Client: The target is the ATP-dependent Clp protease adapter protein ClpS, from Micrococcales.

Target sequence: MVSHSSRHVTLSSESSAELSPEGGVGLLERVEPETPWKVIVWNDPVNLMSYVTYVFRAHFGFSESKARTLMMAVHQEGKAIVFTGGREEAERHTSALHGYGLWATFEKDSGE

Starting minibinder: SYYYDQLKKVLEELGQIDPDSFKSARAKQLYELNTEFGKDMLANADQLSDDEIIQLISELEELKKKMLSILKNQ

Predicted structure:
Amino acid sequence: MVSHSSRHVTLSSESSAELSPEGGVGLLERVEPETPWKVIVWNDPVNLMSYVTYVFRAHFGFSESKARTLMMAVHQEGKAIVFTGGREEAERHTSALHGYGLWATFEKDSGE
Amino acid sequence: SYYYDQLKKVLEELGQIDPDSFKSARAKQLYELNTEFGKDMLANADQLSDDEIIQLISELEELKKKMLSILKNQ
């Protein structure tokens, strides 16, 4: 039974170097952001524009202006990206949006 | 006000649709969620501008047309 590993736990590996192109000082921290996941809301002709705006405000806390801008993108362009971040959070957002009756999906943001 | 009465009227017309008439669970869900939103807006209409009420009336009239079209085509 050896407790040596407990004392020298190299936990510094848990901090990710966020998209930092700088001089590498932060690279020793565990800063490796996962490829961002995006949540996309797709146009559904049945849902009211006012309702979609409301959902964006209620769920994401967006301003009225941002919520309307995203809603107009859904309505006019067929889709809008409403979230980017970690996979688990993207999945939770997508599930919540389904509960509001919106057509939503999530996928890796590959930079395509 | 006049716009309040128009909003109430379109919601009453939507309310004539029986949700259980939809064969699609998705269509029923959309009908229920969007009409409940409309009813909430009516209940809080004193917090809406006339322009917001006018736009909501137009949206609910389109919703009614779409829901009736779904019922006719299923």
């Amino acid at each position: 039974m050896v407790s040596h590993s407990s004392r020298h736990v190299t936990l510094s590996s848990e901090s990710s170097a966020e998209l930092s192109p700088e001089g590498g000082v932060g690279l020793l921290e565990r800063v490796e952001p996962e490829t961002p996941w995006k949540v996309i809301v797709w146009n559904d002709p049945v849902n009211l524009m006012s309702y979609v705006t409301y959902v964006f405000r209620a769920h994401f806390g967006f301003s009225e202006s941002k919520a309307r801008t995203l809603m107009m993108a859904v309505h006019q362009e067929g889709k809008a990206i409403v979230f980017t971040g970690g996979r688990e959070e993207a999945e939770r957002h997508t599930s919540a949006l389904h509960g509001y009756g919106l057509w939503a999906t999530f996928e890796k943001d590959s930079g395509e | 006000s006049y716009y309040y009465d128009q909003l109430k009227k379109v919601l009453e017309e939507l309310g004539q649709i029986d949700p259980d008439s939809f064969k699609s669970a998705r269509a029923k869900q959309l009908y229920e969620l969007n009409t409940e939103f409309g009813k909430d807006m009516l209940a809080n209409a004193d917090q809406l501008s006339d322009d917001e009420i006018i736009q909501l009336i137009s949206e609910l009239e389109e919703l009614k047309k779409k829901m009736l079209s779904i019922l006719k085509n299923q």

Consultant: Every structure and outcome here is a computational prediction, assessed at the binding interface rather than measured.

Client: Is the L42K candidate predicted to bind worse than the starting design?

Consultant: Yes, far worse. L42, on binder helix 2, has no steady contact with the target, yet with lysine there the binder cannot be placed reliably. The contacts do not explain this, though a charge replacing leucine may disturb the binder's own fold.

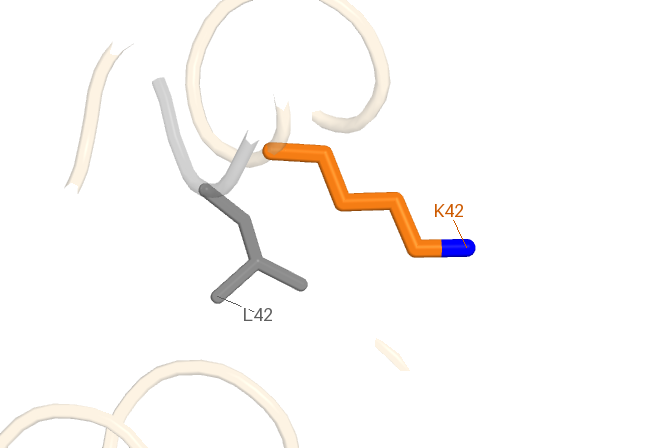
L42K overlaid on the earlier pose, with the old side chain gray and the new one orange; target residues, otherwise blue, are too distant to appear. Each close-up shows one of several predicted models, with close polar atoms joined by dashes; the text counts only contacts that most of the models share.

Client: Suppose E59F is introduced into the binder. What happens to binding?

Consultant: It is expected to weaken greatly. E59, on binder helix 3, rests against target L48, M49 and S50, hydrogen bonding to the backbone of M49 and S50 and to the S50 side chain. Phenylalanine is bulky and cannot make those bonds, which may be why no dependable binding arrangement emerges.

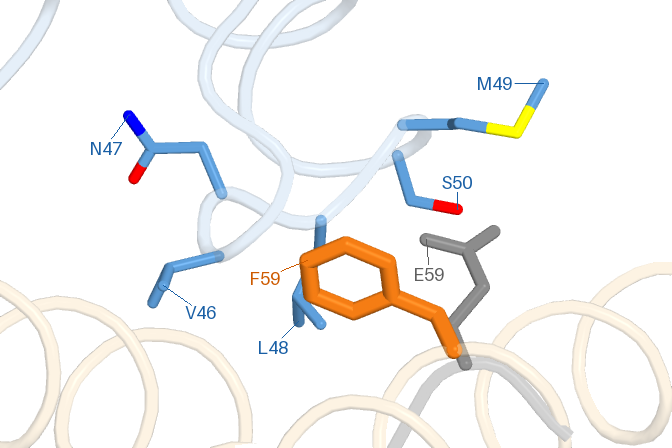
E59F overlaid on the earlier pose, with target V46, N47, L48, M49 and S50.

Client: Does N34S represent an improvement in binding?

Consultant: No, a large predicted regression. N34, on binder helix 2, lies against target N47 and L48, hydrogen bonding to N47 and the L48 backbone. Serine only touches L48, probably being too short to bond. Elsewhere, binder L63 leaves target V46 and L48, and binder E52 approaches the similarly charged target E64.

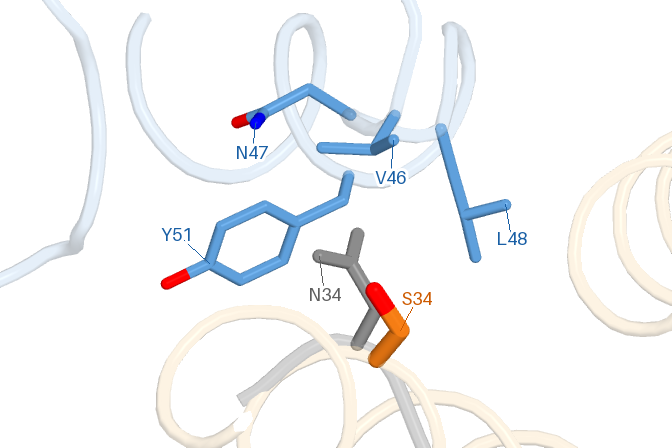
N34S beside target V46, N47, L48 and Y51.

Client: Is the effect of F37I on modelled affinity positive, negative or null?

Consultant: Strongly negative. F37, on binder helix 2, spreads its ring across target L48, S50, Y51 and Y54, whereas isoleucine reaches only Y51. The binder shifts: its R26 loses a salt bridge to target D44 and a hydrogen bond to the target G101 backbone, and its N34 stops bonding to target N47. New contacts, from binder L33 to target V46 and binder M41 to target S50 and Y51, apparently cannot compensate.

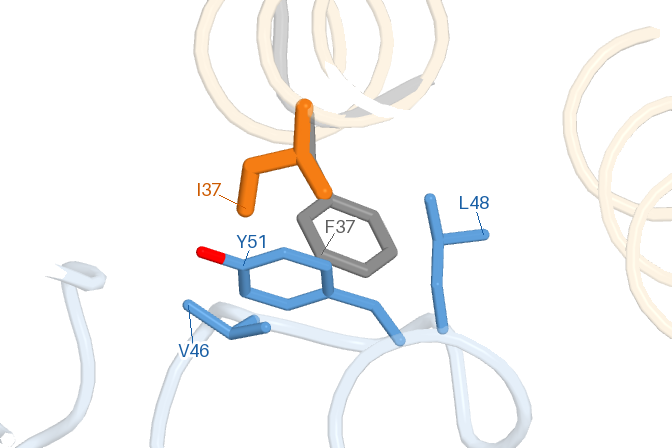
F37I, with the old binder overlaid on the new pose, near target V46, L48 and Y51.

Client: Up, down or flat: predicted binding after E59T?

Consultant: Far down. The model no longer settles on a trustworthy complex. Threonine can hydrogen bond, but it is short and uncharged, so it probably cannot reproduce glutamate's hold on target M49 and S50.

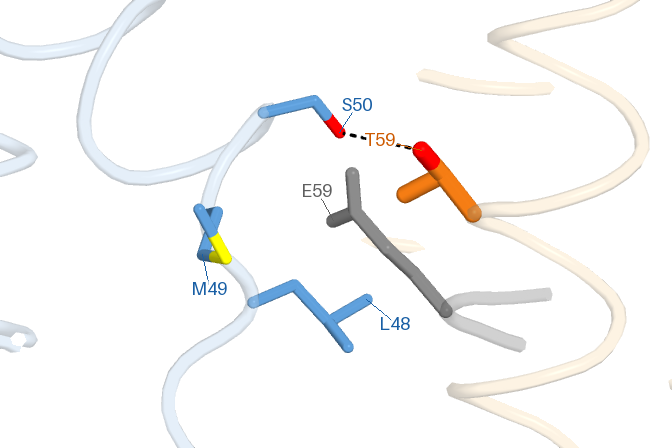
E59T beside target L48, M49 and S50.

Client: Is the E62D candidate worse at binding than the running best?

Consultant: No, it is predicted to be better, and it becomes the running best. The edit shortens an acidic side chain on binder helix 3 while keeping its charge. Neither version contacts the target consistently, so the interface offers no direct explanation.

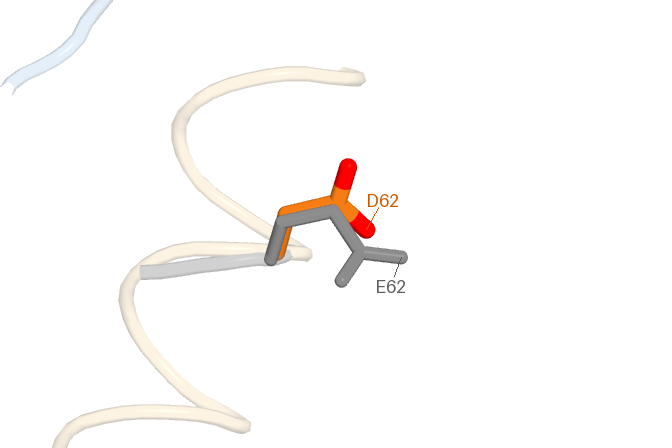
E62D, with no target residue near enough to show.

Client: Suppose L63F is added. What happens to binding?

Consultant: It is expected to weaken. L63, on binder helix 3, sits against target V46 and L48, and phenylalanine meets the same residues. The larger, stiffer ring gains no partner and may fit this hydrophobic patch less comfortably.

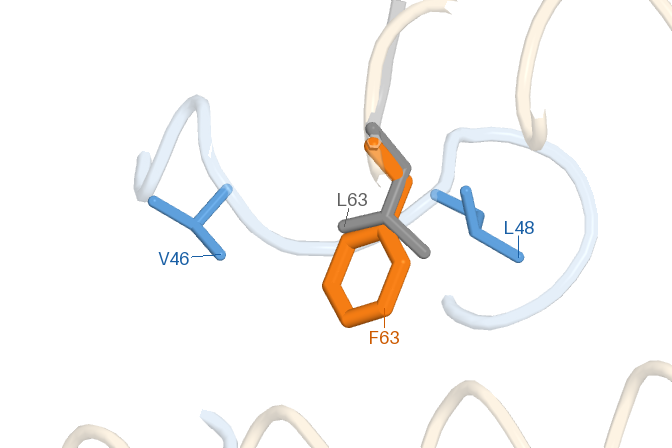
L63F beside target V46 and L48.

Client: Does L60M improve binding?

Consultant: No, the prediction is a large regression. L60, on binder helix 3, contacts target L48, and with methionine the binder's placement becomes uncertain. Both side chains are hydrophobic, so leucine's branched shape may be what matters, either against the target or within the binder.

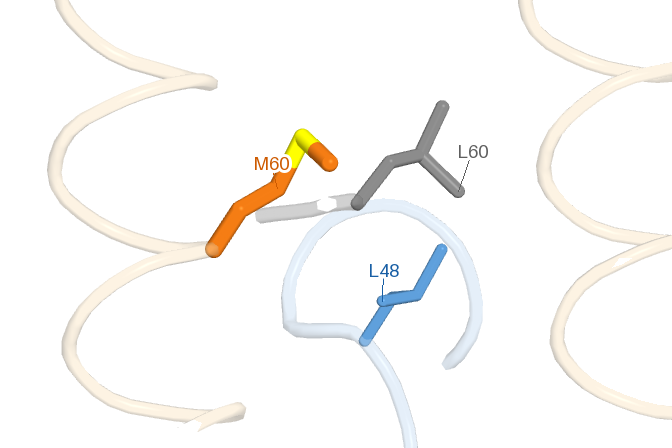
L60M overlaid on the earlier pose, with target L48.

Client: Is the computed effect of D46S on affinity positive, negative or null?

Consultant: Negative, by a wide margin. The edit removes a charge from binder helix 2, but neither aspartate nor serine has a lasting partner on the target. The contacts leave this loss unexplained.

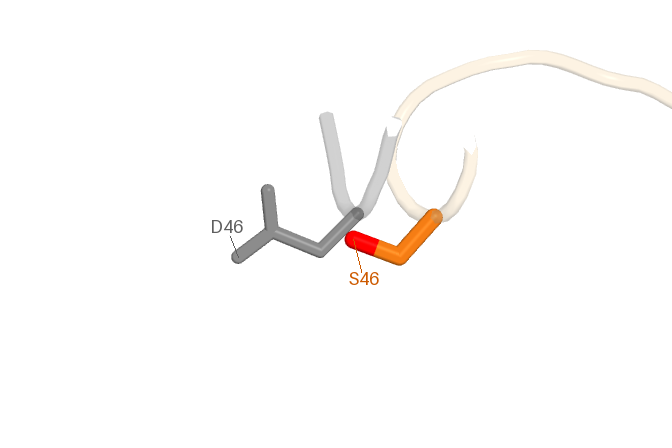
D46S, with no target residue in drawing range.

Client: Up, down or flat: expected binding after N34G?

Consultant: Sharply down. Glycine removes the amide that bonds to target N47 and the L48 backbone, and no reliable complex is found. Glycine may also loosen the helix, but serine's poor showing suggests that the missing amide is a shared cause.

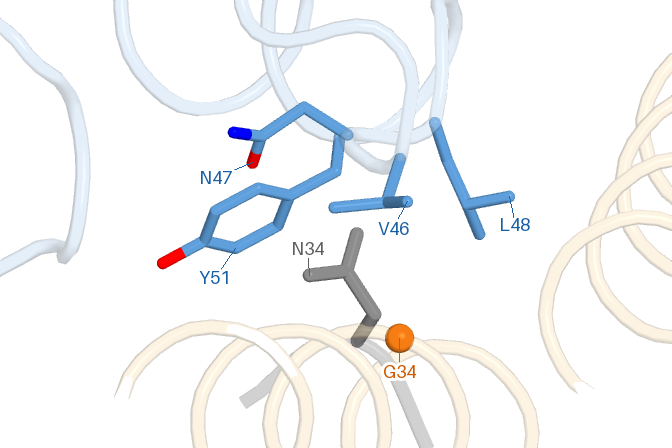
N34G beside target V46, N47, L48 and Y51.

Client: Is the L30K candidate worse at binding than the running best?

Consultant: No, it is predicted to be about equivalent, and the edit is not kept. L30, on binder helix 2, touches target V46. Lysine preserves that contact and also reaches target D44, forming a salt bridge. Meanwhile binder R26 loses its hydrogen bond to the target G101 backbone, so gain and loss may cancel.

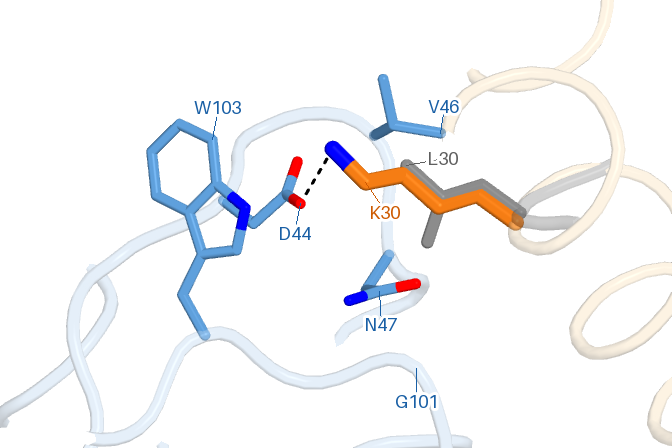
L30K among target D44, V46, N47, G101 and W103.

Client: Suppose the binder takes M41L. How does binding respond?

Consultant: It is predicted to weaken severely. Neither side chain at this position on binder helix 2 steadily engages the target, but binder F37, a helical turn away, loses contact with target L48. Methionine may help position that ring.

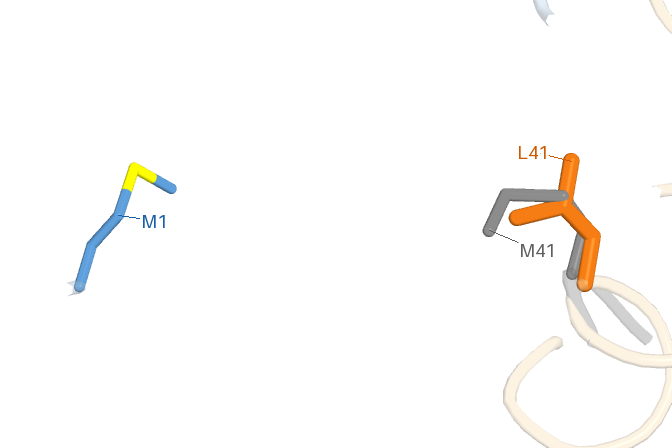
M41L, shown with target M1.

Client: Is S1D an improvement in modelled binding?

Consultant: No, a major regression. The edit adds a negative charge in the loop at the binder's amino terminus, and the binder shifts on the target. Neither serine nor aspartate holds a target contact, so the cause is unclear.

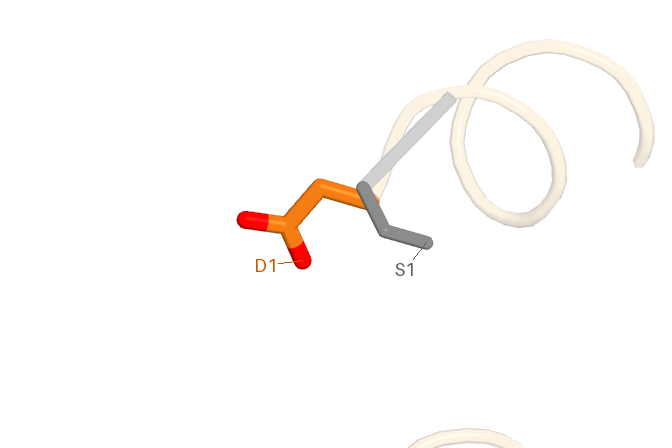
S1D, with the old binder overlaid on the new pose and no target residue nearby.

Client: Is the effect of E12D on predicted affinity positive, negative or null?

Consultant: Positive, so E12D joins E62D in the running best. This position on binder helix 1 has no persistent target contact with either acid. Binder N34 stops nestling against target N47 while keeping its hydrogen bond there, which does not account for the gain.

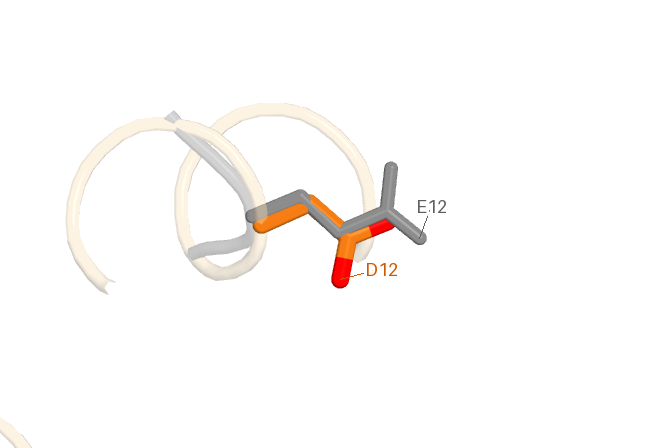
E12D, with no target residue close enough to appear.

Client: Up, down or flat: computed binding after E59P?

Consultant: Steeply down. The binder finds no convincing position on the target. Proline lacks the carboxylate that bonds to target M49 and S50, and it may also distort binder helix 3.

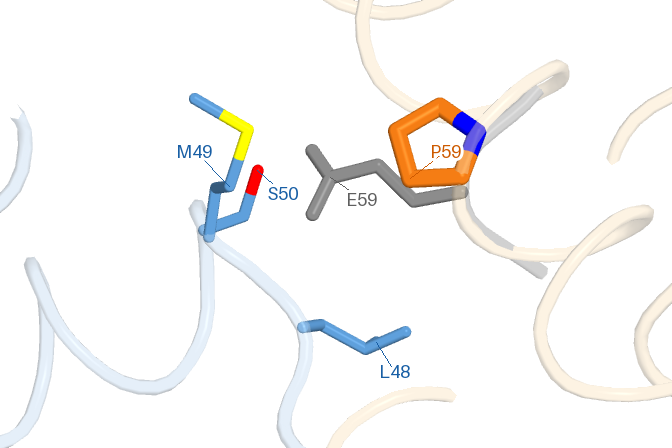
E59P overlaid on the earlier pose, with target L48, M49 and S50.

Client: Does the E59N candidate bind worse than the running best?

Consultant: Yes, far worse in the prediction. Asparagine only grazes target L48 and M49, and glutamate's hydrogen bonds disappear. Binder N34 regains close contact with target N47, and binder L63 with target V46, without rescuing it. Together, the edits at this position suggest a need for glutamate's reach, its charge or both.

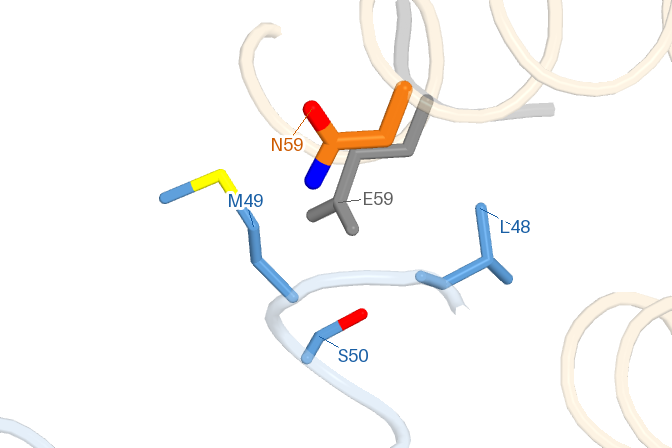
E59N beside target L48, M49 and S50.

Client: Suppose L63K is introduced. What becomes of binding?

Consultant: It is expected to weaken greatly. In the running best, binder L63 touches target L48. Lysine lies along target V46, N47 and L48 and hydrogen bonds to the V46 backbone, while binder N34 settles against target N47. The cost of partly burying a charge beside hydrophobic residues may outweigh these added contacts.

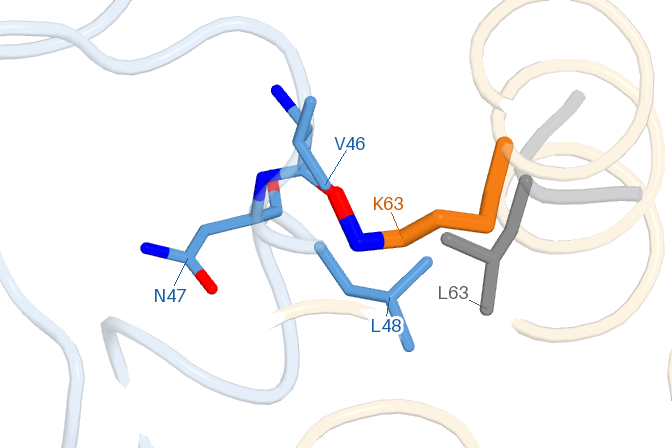
L63K beside target V46, N47 and L48.

Client: Does F37Q represent an improvement in binding?

Consultant: No, a large computed regression. Glutamine keeps contact with target L48, S50 and Y51 but loses Y54, and binder E59 stops hydrogen bonding to target S50. Binder L30, L33 and M41 pick up target G101, Y51 and S50 respectively, and binder E52 is no longer close to target E64, but these changes fall short. As with isoleucine, losing the aromatic ring seems to unsettle hydrogen bonds elsewhere.

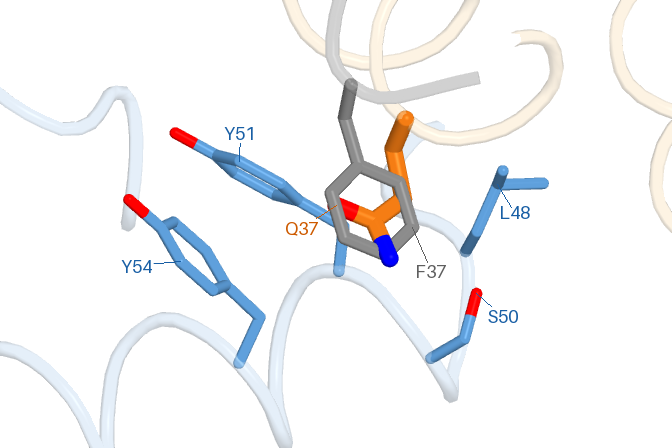
F37Q among target L48, S50, Y51 and Y54.

Client: Which design is best overall?

Consultant: The one carrying E12D+E62D. It is predicted to bind far better than the start, with a confidently modelled interface.

Final sequence: SYYYDQLKKVLDELGQIDPDSFKSARAKQLYELNTEFGKDMLANADQLSDDEIIQLISELEDLKKKMLSILKNQ

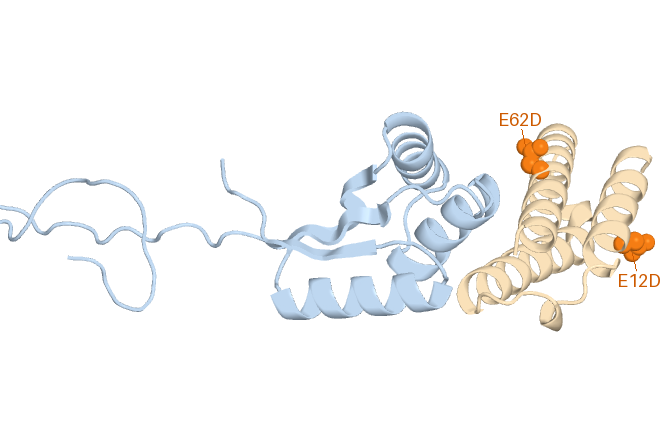
The whole final complex, with the target pale blue, the binder pale orange and the E12D+E62D side chains as orange spheres.

Client: What does this target want from a binder?

Consultant: The predictions favor binder helices 2 and 3 meeting the target from the D44 to L48 loop through to Y54 in the following helix. They favor glutamate at binder position 59, bonding to target M49 and S50, and asparagine at 34, bonding to target N47 and the L48 backbone. At binder position 37 they favor phenylalanine, whose ring reaches target Y51 and Y54. Every replacement tried at these positions fares far worse.

Around them, leucines at binder positions 60 and 63 suit target L48, while binder position 30 accepts leucine or lysine beside target V46. Binder R26 pairs with target D44, binder K66 bonds to the target P45 backbone, and binder M67 touches target V46, though no edit tests these residues.

Outside the steady contacts, the predictions favor aspartate at binder positions 12 and 62, for unclear reasons, and keeping binder S1, M41, L42 and D46. They argue against shortening the hydrogen bonding side chains at binder positions 34 and 59, removing the ring at 37, or putting a ring or positive charge at 63, even when new contacts appear in return.